# Side-chain requirements for a minibinder against a Planctomycetia lipoprotein

This site on a Planctomycetia lipoprotein poses a problem of mixed chemistry. Hydrophobic side chains lie among amides, charged groups and exposed backbone, so a binder must cover nonpolar surface without stranding polar atoms. All structures here are modeled, and every effect on binding is a prediction drawn from them, not a measurement.

Target sequence: MKVRRIVRSSWAVALVAAAWGAAGCGDAAPSPTDPAASRVHLAAALDAWKAGGAQADLSAKSPPVQVLDRDWQKGTKVTDYRIEGEGQPLGAGVQWPVELTLVNEKGKSAKKRVVYVVNDGDVVSIARQDVDF

Starting binder, 65 residues: SKEEIREILYKILNSLRKAMAFIQHLLKEFGGEMSPRMQRDLRRLAGQVQRNINMTLRLFRELDQ

The binder engages the target through two helices. Substitutions always refer to the binder, and each mutant is built on and compared with the baseline, the best design up to that point.

## Helix 1 and the target's Ala92 loop

A21R/Q50E is predicted to improve binding and becomes the baseline. Binder Ala21 only grazes target Leu90, whereas the longer arginine hydrogen-bonds to target Gln95. On helix 2, Glu50 keeps the glutamine's backbone hydrogen bond to target Ala92, leaves target Pro30 and adds a bond to target Asn119. Either new polar link could contribute.

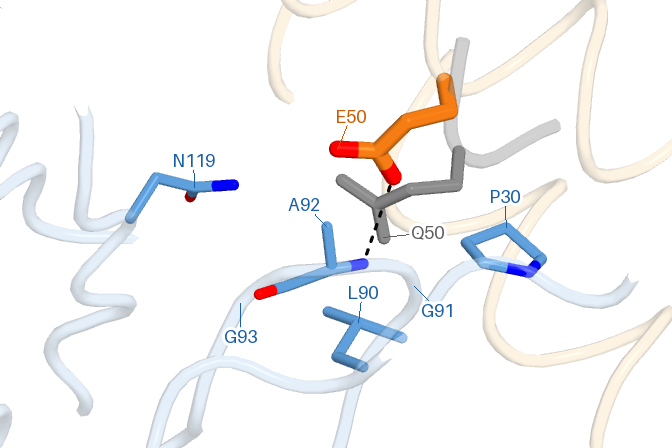
Q50E near target Pro30, Ala92 and Asn119, with the old side chain gray, the new one orange and target residues blue. Throughout, dashed lines are the polar contacts of just the one model drawn; the text counts only contacts that most of the models share.

Y10D/R43K is expected to hurt. Binder Tyr10 rests against target Leu68 and Arg70 and hydrogen-bonds to the backbone of target Asp69. Aspartate offers only a salt bridge to Arg70, probably a poor exchange for the ring's broad surface. Neither residue at binder position 43 holds a steady contact.

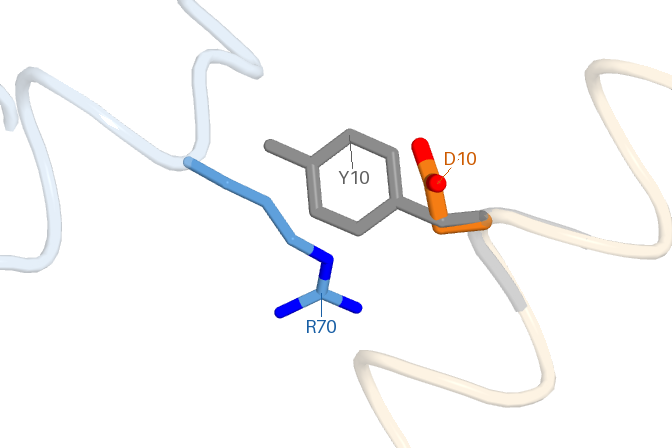
Y10D beside target Arg70, with the old binder overlaid on the new pose.

Y10V/L13Q is computed to be unfavorable. Binder Val10 retains none of the tyrosine's contacts, while Gln13, like the leucine before it, only skims target Leu68 and Ala127. Valine is nonpolar but appears too short to stand in for the ring.

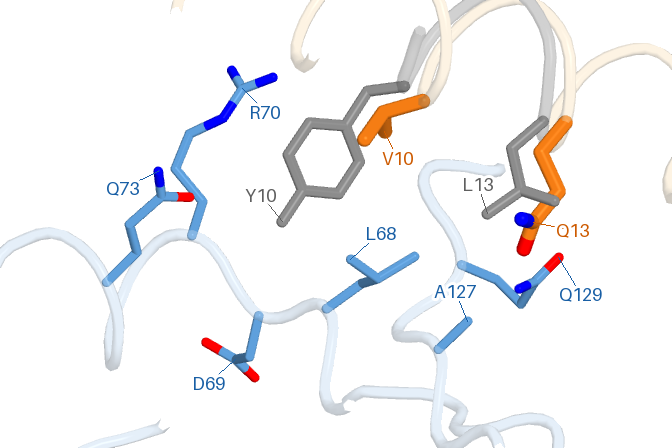
Y10V/L13Q near target Leu68, Arg70, Ala127 and Gln129.

N14D/R17L/K18R gives a predicted gain and is carried forward, with a shifted pose. Binder Leu17 gives up the arginine's hydrogen bond to target Asn119 but still lies against target Leu90 and Val117, now also meeting Gln129. That largely nonpolar patch plausibly suits an uncharged side chain. Binder Asp14 hydrogen-bonds to target Gln129, and Arg18 to the backbone of target Asp130, where their predecessors made only glancing contact. The three share the credit.

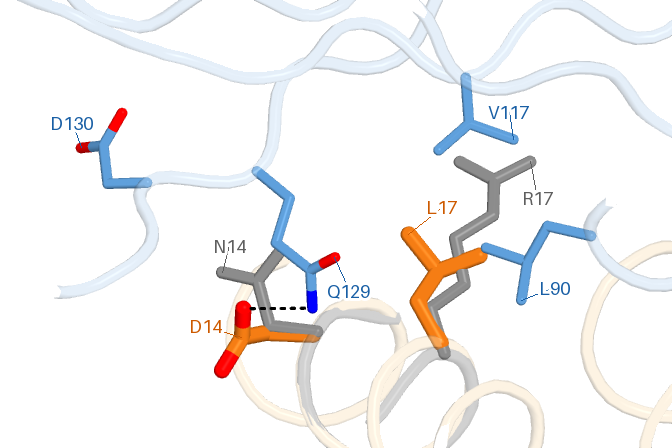
R17L and N14D near target Leu90, Val117, Gln129 and Asp130, with the old binder overlaid on the new pose.

## Helix 2 and the margins of the target's sheet

R18H/R43Q/E50G is predicted to impair binding. In this baseline, binder Glu50 covers target Pro30, Gly91 and Ala92 and bonds to the Ala92 backbone. Glycine loses all of this and generally weakens helices as well. Binder Gln43 drops the arginine's contact with target Leu15, and His18 bonds to target Gln129 instead of Asp130, so the cost may be shared.

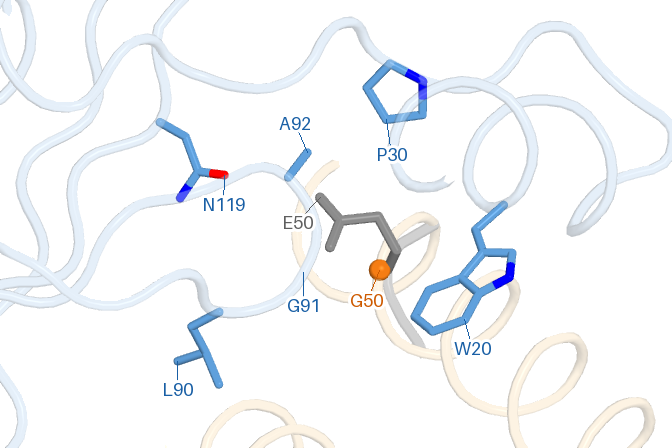
E50G beside target Pro30, Gly91 and Ala92.

G47I/L57N is predicted to be severely damaging. Binder Leu57 leans on target Ser125, while its backbone bonds to target Gln66. Asparagine hydrogen-bonds to both, but the pose shifts and binder Arg61 loses its hold on Gln66. Position 57 may need nonpolar bulk more than polar partners. Binder position 47 has no steady contact before or after, although an indirect effect is possible.

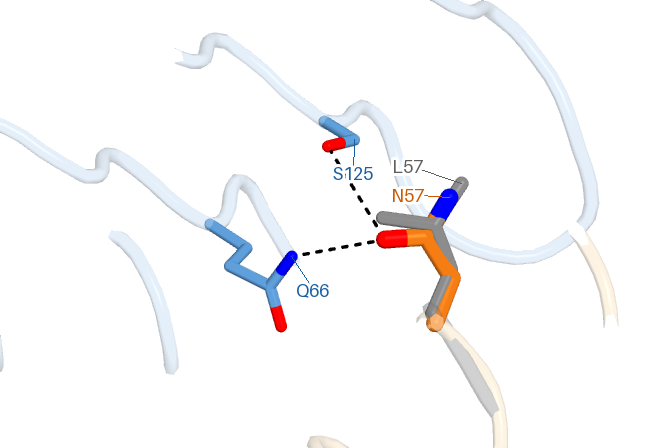
L57N with target Gln66 and Ser125, with the old binder overlaid on the new pose.

For Q24F/E50W the result is a predicted loss. Binder Phe24 still touches target Leu90 but cannot make the glutamine's hydrogen bonds to the backbone of target Pro89 and Gly91. Binder Trp50 spreads across target Leu90 through Gly93 and Asn119, yet forfeits the bond to Ala92, and binder Arg21 lets go of target Gln95. Extra surface seems not to repay the missing hydrogen bonds.

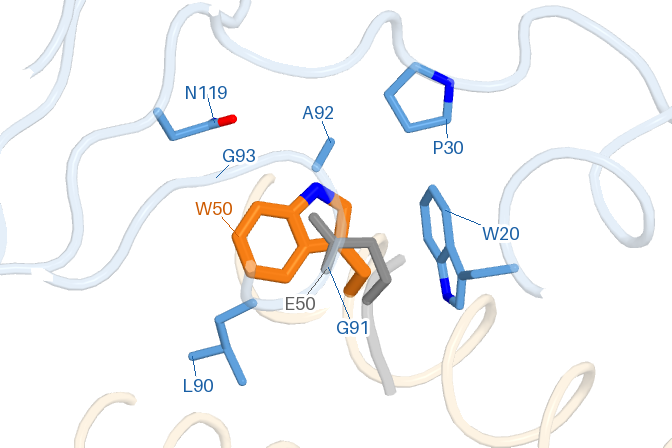
E50W against target Leu90, Gly91, Ala92, Gly93 and Asn119.

E7W/K11E is expected to hurt binding. Binder Glu7 forms a salt bridge with target Arg70. Tryptophan merely lies against that arginine, and the bridge passes to binder Glu11, where lysine had hardly touched it. The acid may be better placed at position 7, but the contacts do not clearly explain the loss.

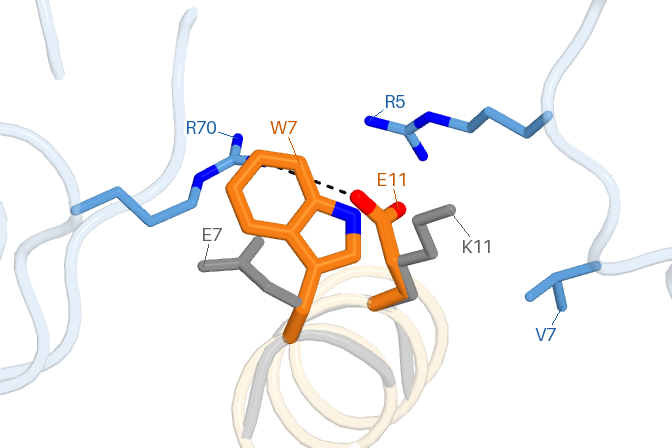
E7W/K11E near target Arg5, Val7 and Arg70, with the old binder overlaid on the new pose.

L13V/A46V is computed to be unfavorable. Binder Val13 meets target Leu68 more fully than leucine did, and Val46 just reaches target Gly91. However, the pose shifts, separating binder Met20 from target Gly91, Arg21 from target Leu90, and Leu57 from target Ser125. The β-branched valines, which suit helices poorly, may disturb the fit.

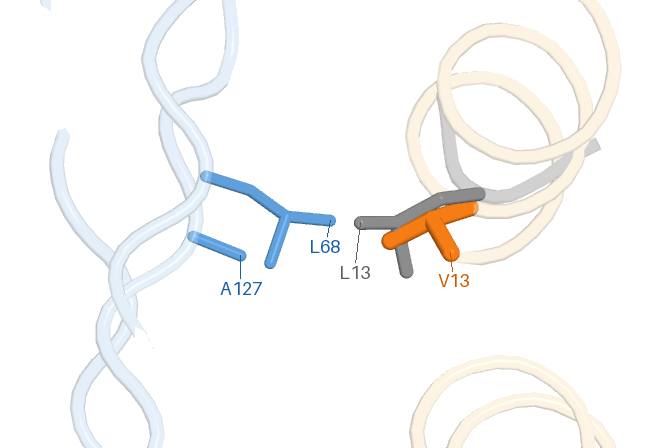
L13V near target Leu68 and Ala127, with the old binder overlaid on the new pose.

L45E/L57F is predicted to be advantageous, and both substitutions enter the baseline. Binder Phe57 preserves the backbone bond to target Gln66 and the contact with Ser125, while extending to target Leu68, Asn119 and Ala127. The ring appears to cover a stretch of sheet that leucine cannot span. Binder position 45 stays clear of the target, making Phe57 the likelier, though not isolated, cause.

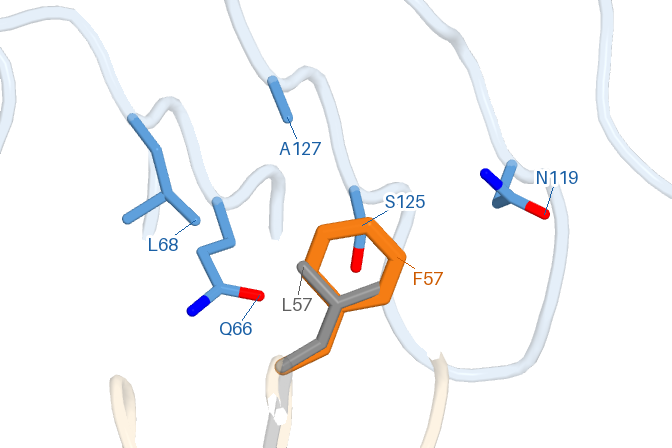
L57F among target Gln66, Leu68, Asn119, Ser125 and Ala127, with the old binder overlaid on the new pose.

## Contacts along the target's strands and N-terminal region

R21T/F60K brings a large predicted loss, and the mutant cannot be placed reliably on the target. In the baseline, binder Arg21 lies along target Leu90 and hydrogen-bonds to target Gln95 and Gln129, while binder Phe60 covers target Leu68. Threonine probably lacks the reach for the first role, and lysine would bring charge to the second.

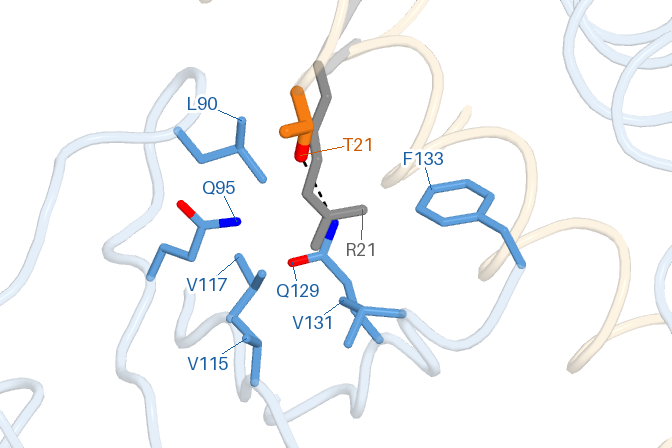
R21T near target Leu90, Gln95 and Gln129.

R18G/R51I is predicted to be tolerated, with essentially no change, and the baseline stays. By now binder Arg18 only brushes target Gln129 through Val131, so glycine removes little. Binder Ile51 exchanges the arginine's contact with target Gly24 for a faint one with target Asp27. Both positions appear peripheral.

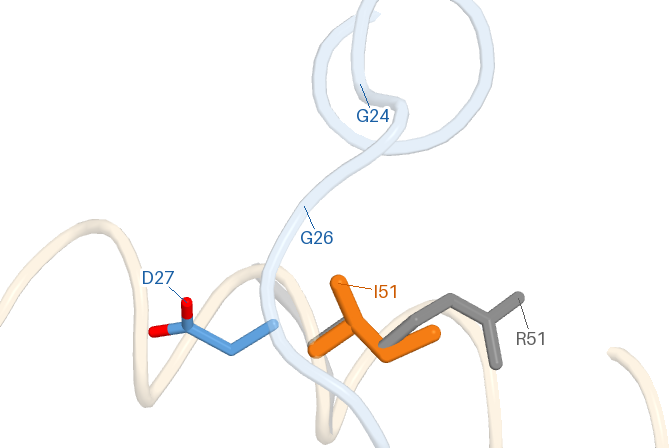
R51I near target Gly24, Gly26 and Asp27.

L26N/N52L/R61A is expected to hurt substantially. Binder Ala61 loses the arginine's hydrogen bond to target Gln66 and its contact with target Val123. Binder Leu52 stays against target Trp20 but cannot reproduce the asparagine's bond to the backbone of target Ala17. Binder position 26 has no steady target contact, though replacing its leucine could weaken the binder's own fold.

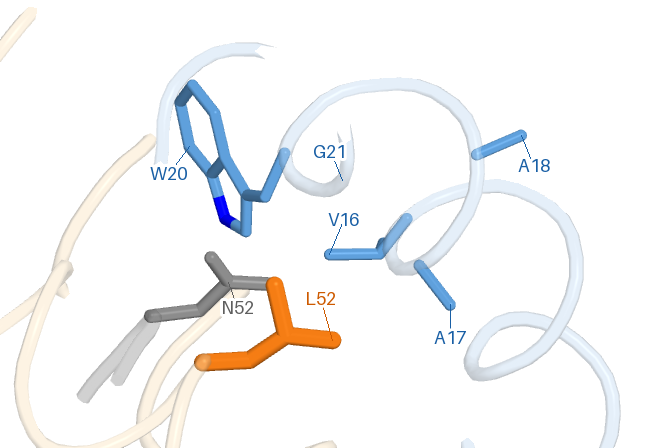
N52L beside target Val16, Ala17 and Trp20.

Y10D/L16I is computed to be strongly unfavorable and yields no dependable binding geometry. Binder Tyr10 here lies against target Leu68 and Arg70 and bonds to target Gln73, whereas Leu16 only grazes target Trp20. Losing the ring again is a plausible cause. The earlier Y10D mutant suffered less, so Ile16 or the changed baseline may add to the damage.

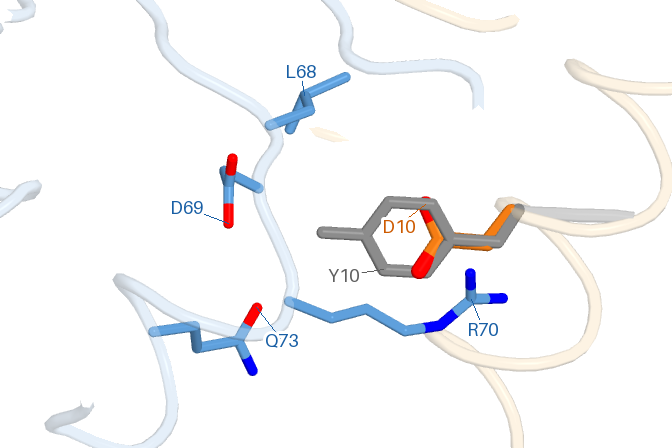
Y10D near target Leu68, Asp69, Arg70 and Gln73, with the mutant overlaid on the baseline pose.

## The target's Asn119 region and the face of helix 1

R21G/E50Q/F57L is predicted to impair binding. Binder Gly21 loses the bonds to target Gln95 and Gln129, and Leu57 retreats from target Leu68, Asn119 and Ala127. Binder Asp14 also releases Gln129. Binder Gln50 keeps the Ala92 backbone bond and gains one to Asn119, so the smaller residues at 21 and 57 are the likelier causes.

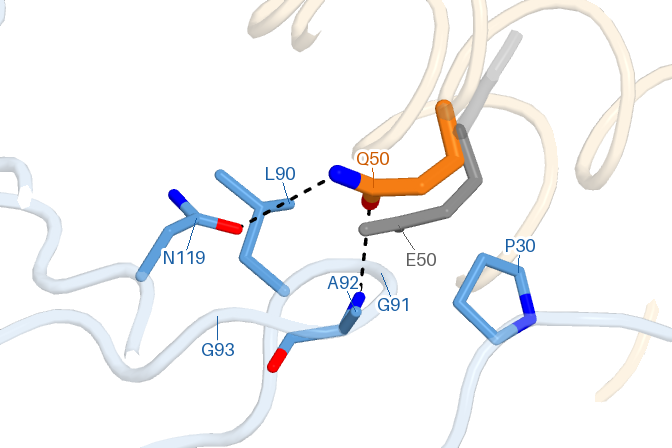
E50Q near target Pro30, Ala92 and Asn119.

Q48E/N54H is expected to help and is adopted as the baseline. Binder Asn54 scarcely reaches target Pro30, whereas histidine rests against both Pro30 and target Asn119 and hydrogen-bonds to the latter. A flat ring with polar nitrogens seems well matched to this mixed surface. Elsewhere, binder Met55 gains target Ala23 and Leu17 leaves target Leu90. Binder position 48 makes no steady contact, so any contribution from it is probably indirect.

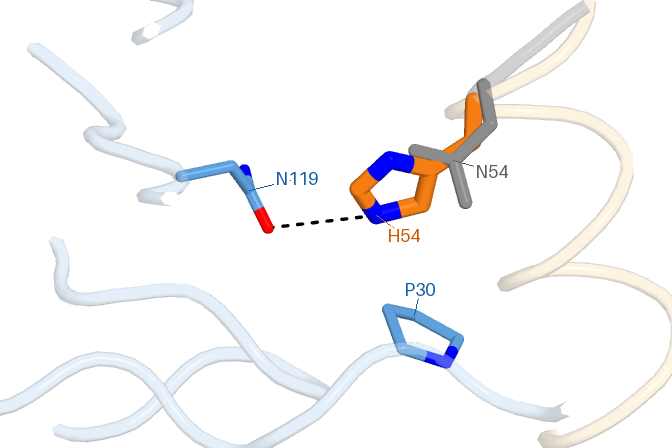
N54H with target Pro30 and Asn119.

Y10G/A19Y/M20F is predicted to be severely damaging, and its position on the target is left uncertain. Glycine removes the binder's Tyr10 ring from target Leu68 and Arg70. In the baseline, binder Ala19 sits against target Val13 and Met20 against target Leu90 and Gly91, where rigid aromatic replacements may not fit. The three effects cannot be separated.

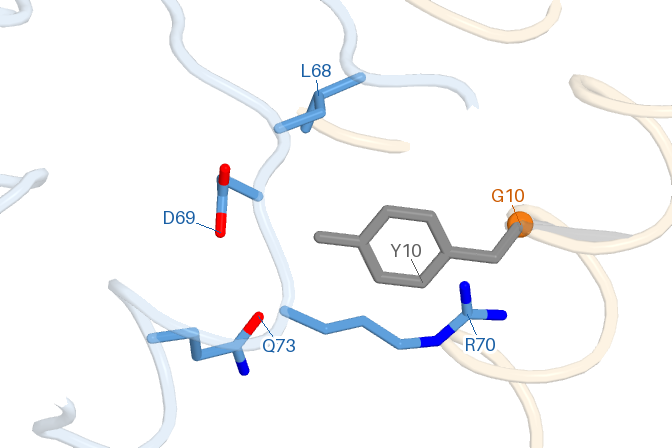
Y10G near target Leu68, Asp69, Arg70 and Gln73, with the mutant overlaid on the baseline pose.

## The assembled interface

The best design combines A21R/Q50E, N14D/R17L/K18R, L45E/L57F and Q48E/N54H. It is predicted to bind far better than the starting design, with a confidently modeled interface.

Final binder: SKEEIREILYKILDSLLRAMRFIQHLLKEFGGEMSPRMQRDLRREAGEVERNIHMTFRLFRELDQ

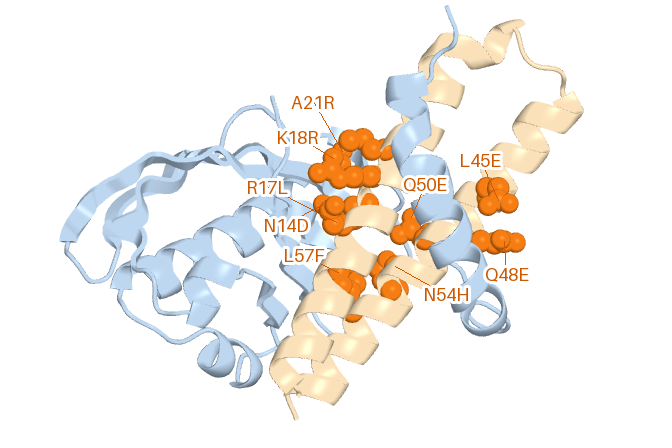
The final complex, with the target pale blue, the binder pale orange and side chains that differ from the start shown as orange spheres.

The predictions favor large nonpolar or aromatic side chains over the target's sheet: binder Tyr10, Phe57 and Phe60 around target Leu68, Leu17 at target Val117, and Met20 at target Leu90. The target's N-terminal region adds nonpolar contact, notably its Trp20 against binder Ile12, Asn52 and Leu59.

Around these patches, the predictions favor polar groups with suitable reach. Binder Arg21 and Asp14 engage target Gln129, with Arg21 also reaching Gln95. Binder His54 pairs with target Asn119, Arg61 with target Gln66, and Glu7 with target Arg70. Binder Gln24 and Glu50 hydrogen-bond to the target backbone between Pro89 and Ala92. Binder positions 18 and 51 appear more permissive.

Because every mutant combines substitutions, these assignments remain inferences. The predictions argue against shrinking binder positions 10, 21, 57 or 61, putting charge in place of the rings near target Leu68, or trading the hydrogen bonds to the target's Pro89–Ala92 backbone for aromatic bulk.